Target, a peptidase S24/S26A/S26B/S26C domain-containing protein: MQNAIAINQPIKTSQMLFGSDNINDFGNRVQSCRMEGDSMQPTIEPCEVVAFVDCGGRALTSGIYVYTMDAFGRPCLFIKRIEPLADGSLKIISDNHHYETFTLNTDELKDIKIHGRVVASLAVRRFV

Starting design, a 63-residue minibinder: NKELIKLVKKLINTVKEYIIELKKAIKEERPKLIEIYSLLIDAQIIVIIEEIEYDNKQRKKQQ

In silico complex, binder last:
Amino acid sequence: MQNAIAINQPIKTSQMLFGSDNINDFGNRVQSCRMEGDSMQPTIEPCEVVAFVDCGGRALTSGIYVYTMDAFGRPCLFIKRIEPLADGSLKIISDNHHYETFTLNTDELKDIKIHGRVVASLAVRRFV
Amino acid sequence: NKELIKLVKKLINTVKEYIIELKKAIKEERPKLIEIYSLLIDAQIIVIIEEIEYDNKQRKKQQ
């Protein structure tokens, strides 16, 4: 898991998630995080920034969500398509089909924290 | 339900913040910010509706 650092301030504005020098164009109140890796291609490209809203800690409807899972004493951040199932479990889908779809049962869901529902992905470009 | 009301109050507070920023973006004529905050408001309202519907389902199961 490569992205634990991206969530050390989960309720902070995008300034804390992006670093200070890239934030001025997105506003201080946007909850966001950077897409690490390629698991959501082609829907979300690596290094794109996703904006998300507070979803009450639950994935009640199908959509793309930001969540963390503790692994070996540190949180790891994921951006994945989630489909809630009738039995209360969550089907976790990577839009890049090289990654395996899996299900988190209700016991496994105790180990995750859902931070929000993704609204948009934004390409961040720097001109030198 | 007391827990639902508490959650909806929290989510409405974020909508209020987004509206403040949207008004600011309009005054400053910043189309990208206008779009972003409009999308955030829309999505936050949808989440609130989903939470209310979920709570209604749980109350029906308890009867």

The site on the target combined strand residues (Phe52, Val53, Arg117, Val119, Ala120) with loop residues (Phe18, Arg29, Val30, Asp54 to Gly56, Arg58, Leu60, Thr61). The binder's second helix lay across the three target valines and reached on to Arg58 and Leu60, while its first helix met target Arg29, Asp54 and Gly56. All structures and effects here came from comparing computed models, and none was measured. Each mutant was made from, and judged against, the current lead, initially the starting design.

The swap L33E put an acid in the second helix, where Leu33 had rested against target Phe26. It was predicted to be harmless but no help, and was not kept. Glu33 only grazed target Asp25 and Gly27, and binder Ile36 left target Leu122, suggesting that neither lost contact mattered much.

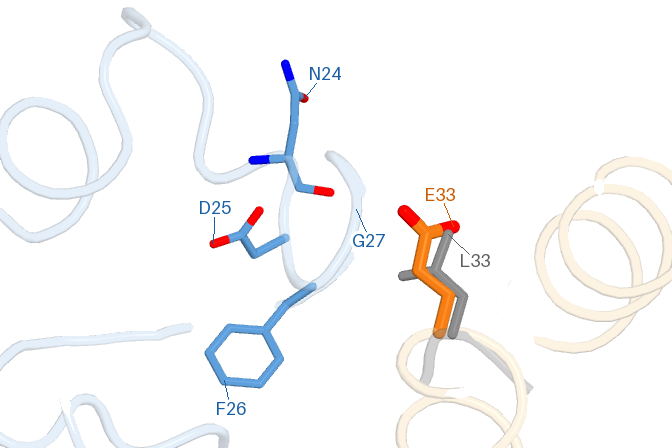
L33E is shown with the old side chain in gray, the new one in orange and target Asn24 to Gly27 in blue. Only one of the repeated predictions is pictured each time, with dashes for its possible hydrogen bonds; the text follows the consensus of the predictions, so the two can differ.

Farther along that helix, E51H replaced a glutamate that formed a salt bridge with target Arg58 and touched Leu60. The mutant came out far ahead in the prediction and became the current lead. His51 hydrogen-bonded to the backbone of target Cys55 and nestled against Gly56, Arg58 and Leu60. A ring fitted into this loop was apparently worth more than the charge pair.

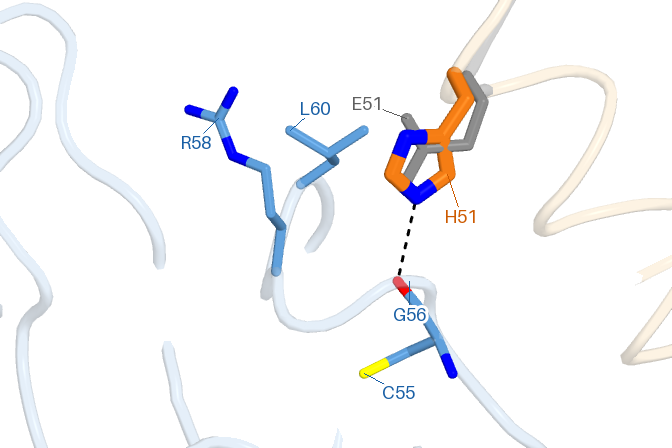
E51H is shown with target Cys55, Gly56, Arg58 and Leu60.

T14N and Y37F came together. Thr14, in the first helix, had no stable partner, while Tyr37, in the second, lay against target Val30. The pair was predicted to improve binding, and both swaps were carried forward. Asn14 brushed target Asp54, Phe37 stayed on target Val30, and binder Gln44 gained packing against target Val53. Shedding a hydroxyl may have suited the nonpolar valine, but neither swap could be credited alone.

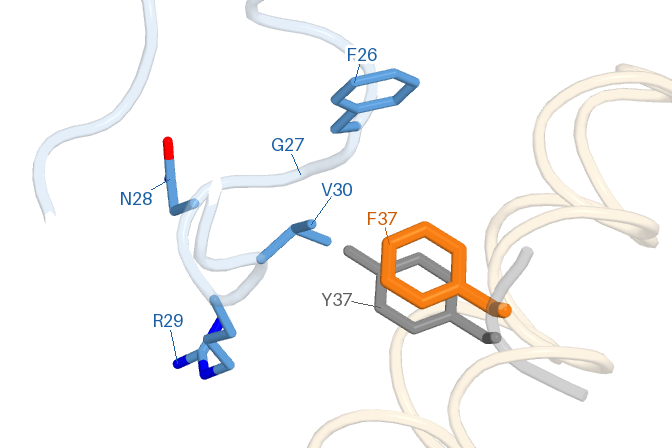
Y37F is shown with target Phe26 to Val30.

In the binder's loop, R30K replaced an arginine that was paired with target Asp21. The prediction was essentially unchanged, and Arg30 stayed. Lys30 lost the salt bridge and hardly reached target Asn22, so that bridge probably contributed little.

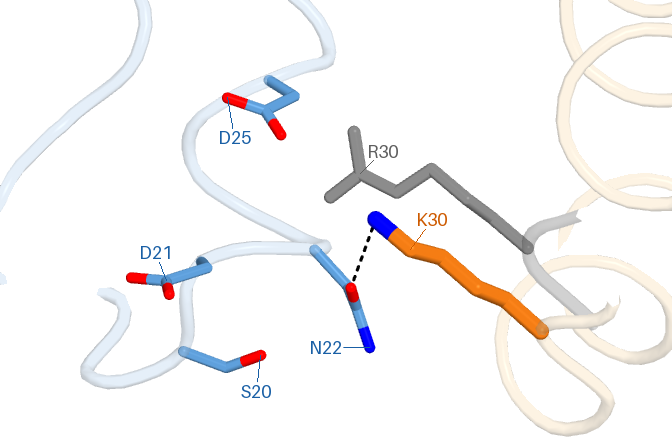
R30K is shown with target Ser20, Asp21, Asn22 and Asp25.

L11K and L33H changed two leucines: Leu11, in the first helix, sat against target Asp54, and Leu33 now only skimmed target Asp21, Asp25 and Phe26. This mutant was expected to be a much weaker binder. Lys11 formed a salt bridge with target Asp54 and touched Cys55, and His33 hydrogen-bonded to the target Asp25 backbone. Binder Tyr18 gained packing on target Val53 as Gln44 lost it, and binder Leu7 left target Gly56. Disturbed packing may have outweighed the new polar bonds, though the swaps' shares were unresolved.

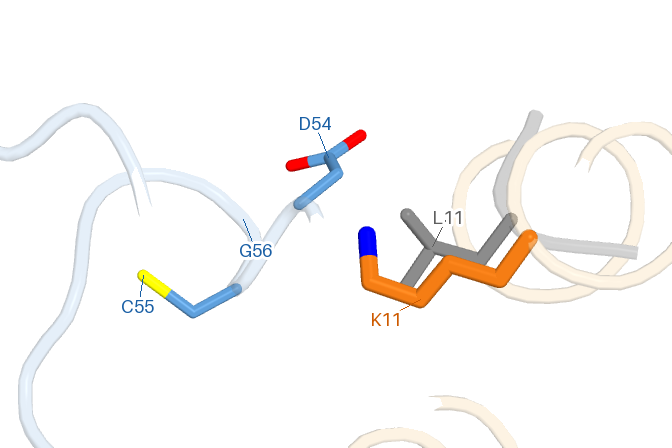
L11K is shown with target Asp54, Cys55 and Gly56.

L11W put a large aromatic ring where the same leucine met target Asp54. It was predicted to impair binding. Trp11 hydrogen-bonded to Asp54 and spread over target Cys55 and Gly56, but binder Leu7 and His51 both lost Gly56, and Gln44 lost target Val53. The ring likely made its contacts at its neighbours' expense.

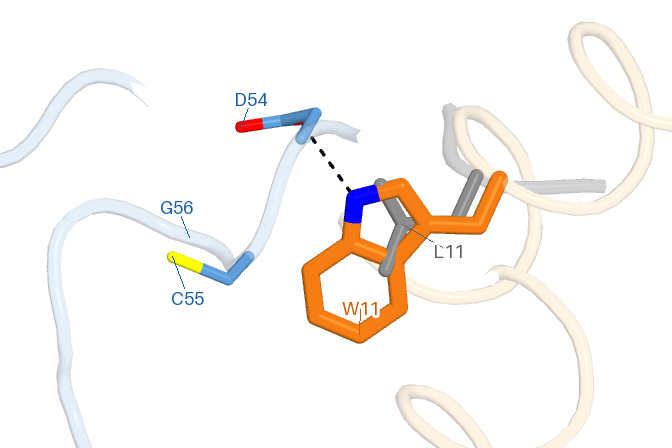
L11W is shown beside target Asp54 to Gly56.

N14H replaced the asparagine that lightly touched target Asp54. It came out level with the current lead and was not adopted. His14 packed against Asp54 and hydrogen-bonded to it, and binder Ile36 regained target Leu122. The contacts did not explain why these additions brought no benefit.

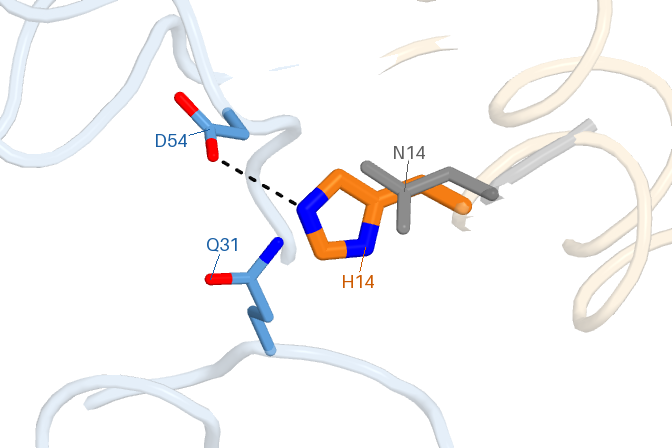
N14H is shown with target Gln31 and Asp54.

I36R introduced a charge in the second helix, where Ile36 leaned on target Phe26. The result was a predicted loss. Arg36 made only glancing contact with target Leu122, and its charged tip was probably a poor match for these hydrophobic surroundings.

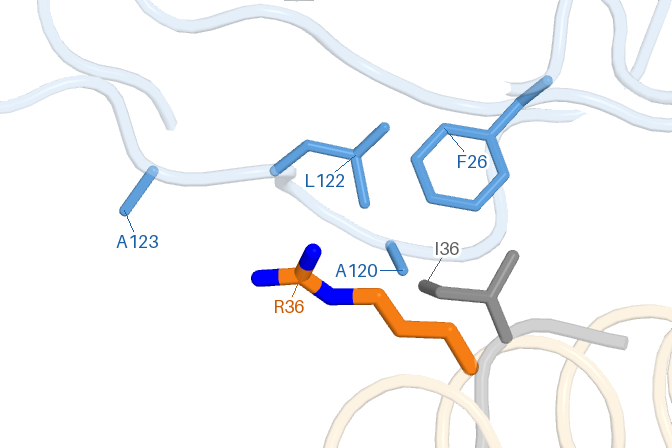
I36R is shown with target Phe26, Ala120, Leu122 and Ala123.

L11R placed a long, basic side chain where Leu11 rested on target Asp54. The mutant came out far behind in the prediction. Arg11 could not be placed reliably, so its contacts offered no explanation. Taken with the tryptophan result, this suggested that leucine's fit mattered more than supplying a polar partner for the target's acid.

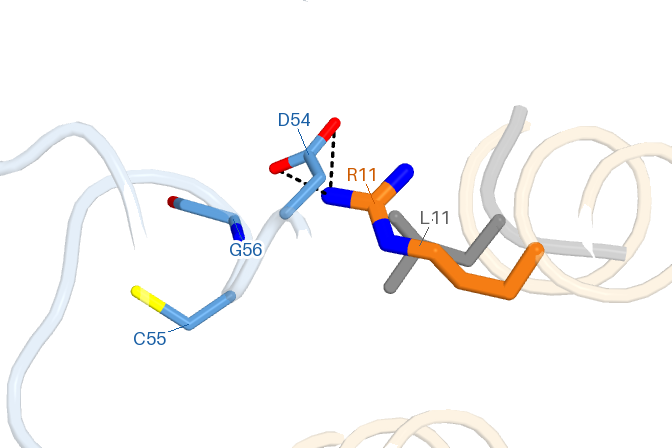
L11R is shown near target Asp54, Cys55 and Gly56.

Late in the second helix, Y54Q removed a tyrosine that hydrogen-bonded to target Arg58 and lay across both it and Leu60. The swap was predicted to be harmless, and the current lead stood. Gln54 kept only the Leu60 contact, while binder Ile36 picked up target Leu122. The tyrosine's hold on Arg58 therefore seemed dispensable.

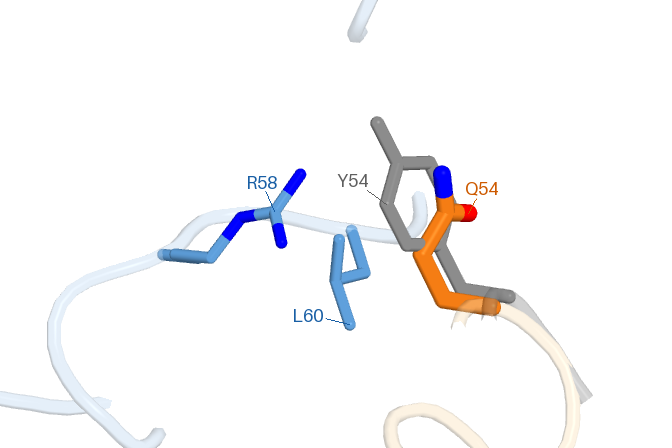
Y54Q is shown with target Arg58 and Leu60.

L40V shortened a leucine in the middle of the second helix that spanned target Val30, Val53 and Val119. Predicted binding stayed about the same, and Leu40 was retained. Val40 reached only target Val53, which binder Gln44 no longer packed against. A smaller hydrophobic residue apparently sufficed, despite the central location.

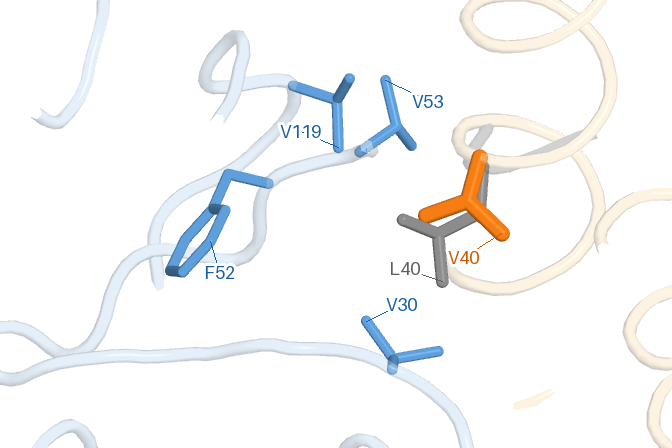
L40V is shown with target Val30, Phe52, Val53 and Val119.

Y18G stripped the side chain from a first-helix tyrosine in faint contact with target Arg29, Phe52 and Val53. The mutant was expected to be a weaker binder. Gly18 had no lasting contact with the target. Because glycine favors helices poorly, the cost may have come from a less stable helix as well as the missing ring.

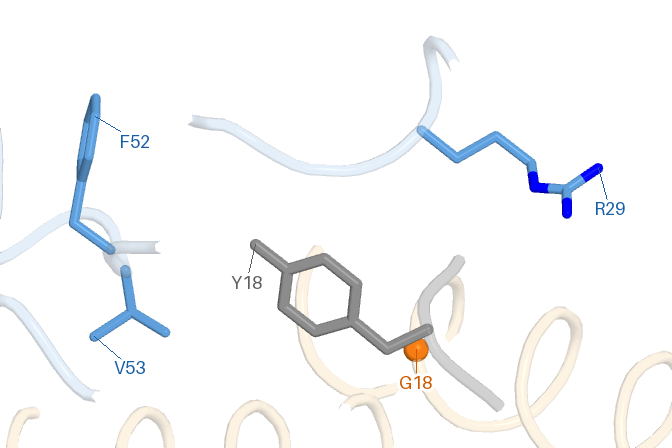
Y18G is shown with target Arg29, Phe52 and Val53.

I46E changed a second-helix isoleucine that had no consistent contact with the target. It gave a predicted gain and joined the current lead. Glu46 formed a salt bridge with target Arg117, already a partner of binder Glu50, while binder Ile36 shifted from target Phe26 to Phe18. The likely benefit was a complementary charge at a previously idle position.

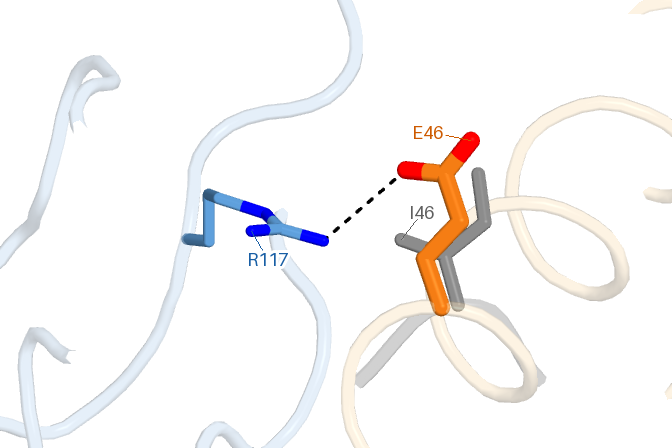
I46E is shown with target Arg117.

L39Y enlarged a second-helix leucine that just reached target Val119 and Ala120. It was predicted to be harmful. Tyr39 merely brushed Val119, and binder Ile36 lost target Phe18. The bulkier ring may have unsettled nearby packing without adding any of its own.

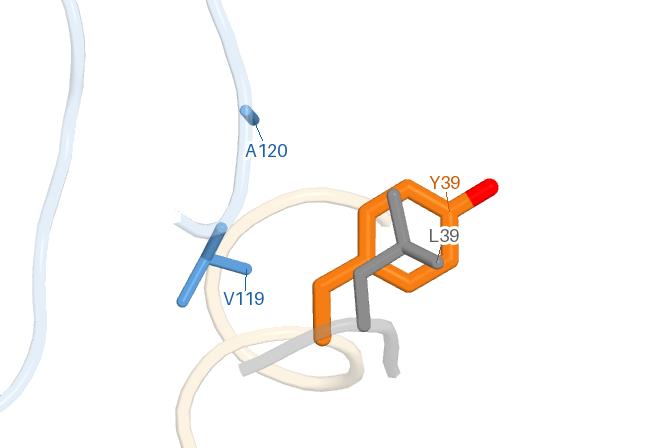
L39Y is shown with target Val119 and Ala120.

E50V replaced a second-helix glutamate that touched target Leu60 and Thr61, hydrogen-bonded to Thr61 and paired with Arg117. This mutant came out behind in the prediction. Val50 preserved the packing but made neither polar interaction, which pointed to the carboxylate as the valuable part.

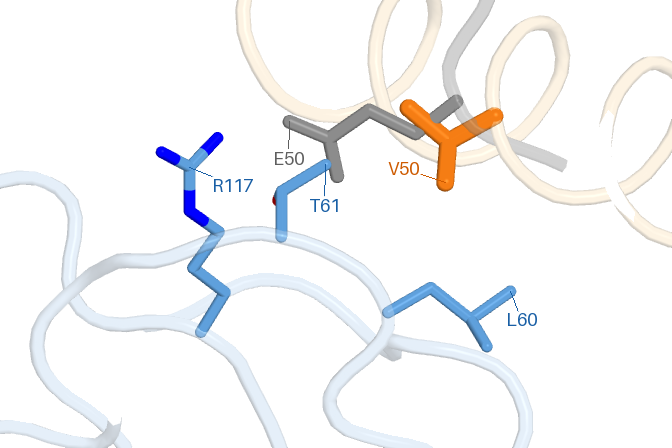
E50V is shown with target Leu60, Thr61 and Arg117.

Y54T put a small polar residue in place of the tyrosine lying on target Arg58 and Leu60. The swap was neutral in the prediction and was not kept. Like glutamine, Thr54 held on to Leu60 alone, again implying that this position did not need a ring.

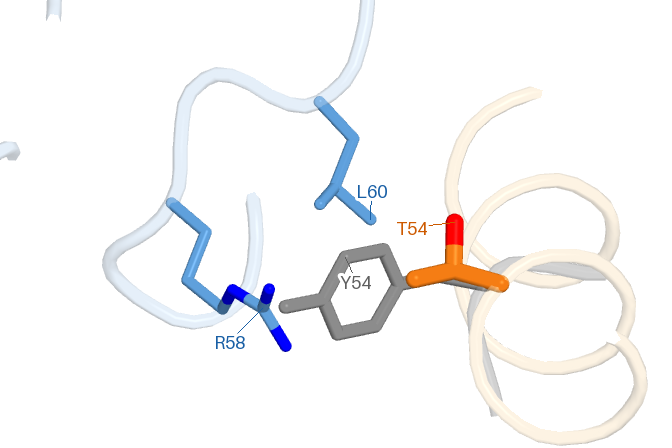
Y54T is shown beside target Arg58 and Leu60.

L11V and V47L exchanged residue types between the helices, where Leu11 had touched target Asp54 and Val47 target Cys55. Together they produced a large predicted loss. Val11 fell out of regular contact, while Leu47 remained on Cys55. Binder Asn14 gained a hydrogen bond to target Asp54, but His51 lost its packing on target Gly56 and Arg58, and Ile36 left target Phe18. Either swap, or both, may have spoiled the fit around the target loop.

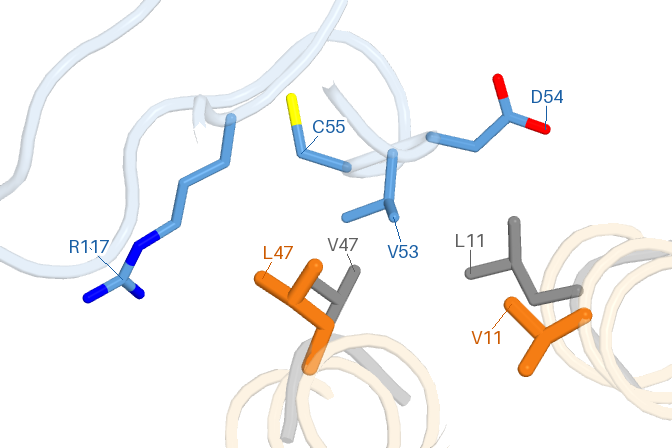
V47L and L11V are shown with target Val53, Asp54, Cys55 and Arg117.

H51Q replaced the histidine that bonded to the target Cys55 backbone and sat against Gly56, Arg58 and Leu60. It was predicted to impair binding. Gln51 kept the backbone bond and added one to target Arg58, but the packing disappeared, as did binder Tyr54's bond to Arg58. Since that bond had seemed dispensable, the ring's packing was probably what set histidine above both glutamine and glutamate.

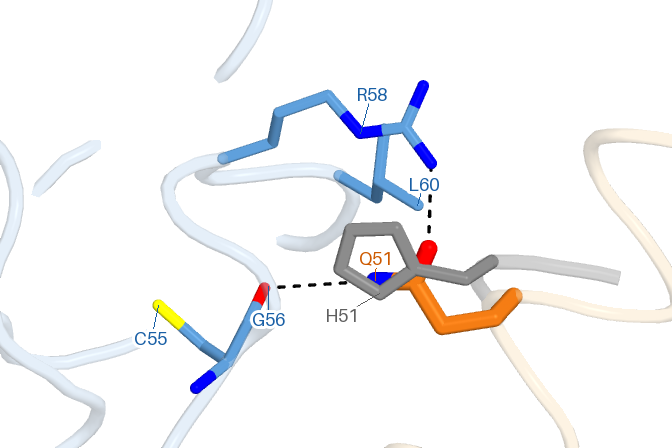
H51Q is shown with target Cys55, Gly56, Arg58 and Leu60.

The best design overall carried T14N, Y37F, I46E and E51H. Its interface was modelled with confidence, and it was expected to be a far stronger binder than the start.

Final design: NKELIKLVKKLINNVKEYIIELKKAIKEERPKLIEIFSLLIDAQIEVIIEHIEYDNKQRKKQQ

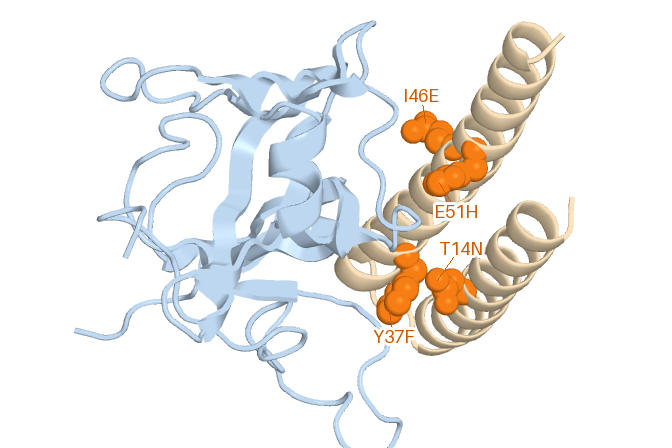
The final complex is shown with the target in pale blue, the binder in pale orange and the side chains that differ from the start as orange spheres.

Above all, the predictions favored a close fit around the target loop from Asp54 to Leu60. On the binder, that meant His51, combining a backbone hydrogen bond with ring packing, and the medium-sized, nonpolar Leu11, alongside Leu7, Gln44 and Val47. They also favored acids at binder positions 46 and 50, facing target Arg117. Hydrophobic Phe37, Leu40 and Ala43 covered the target's valines, and Ile36 met target Phe18. Binder Lys10 and Glu21 formed salt bridges with target Asp54 and Arg29, respectively, but were never varied.

Binder positions 30, 33, 40 and 54 tolerated the single swaps tried, as did position 14. The predictions disfavored bulky or basic residues at binder position 11, the paired size exchange at 11 and 47, glycine at 18, arginine at 36 and tyrosine at 39. New hydrogen bonds and salt bridges generally failed to pay off when they came at the cost of packing around the target loop.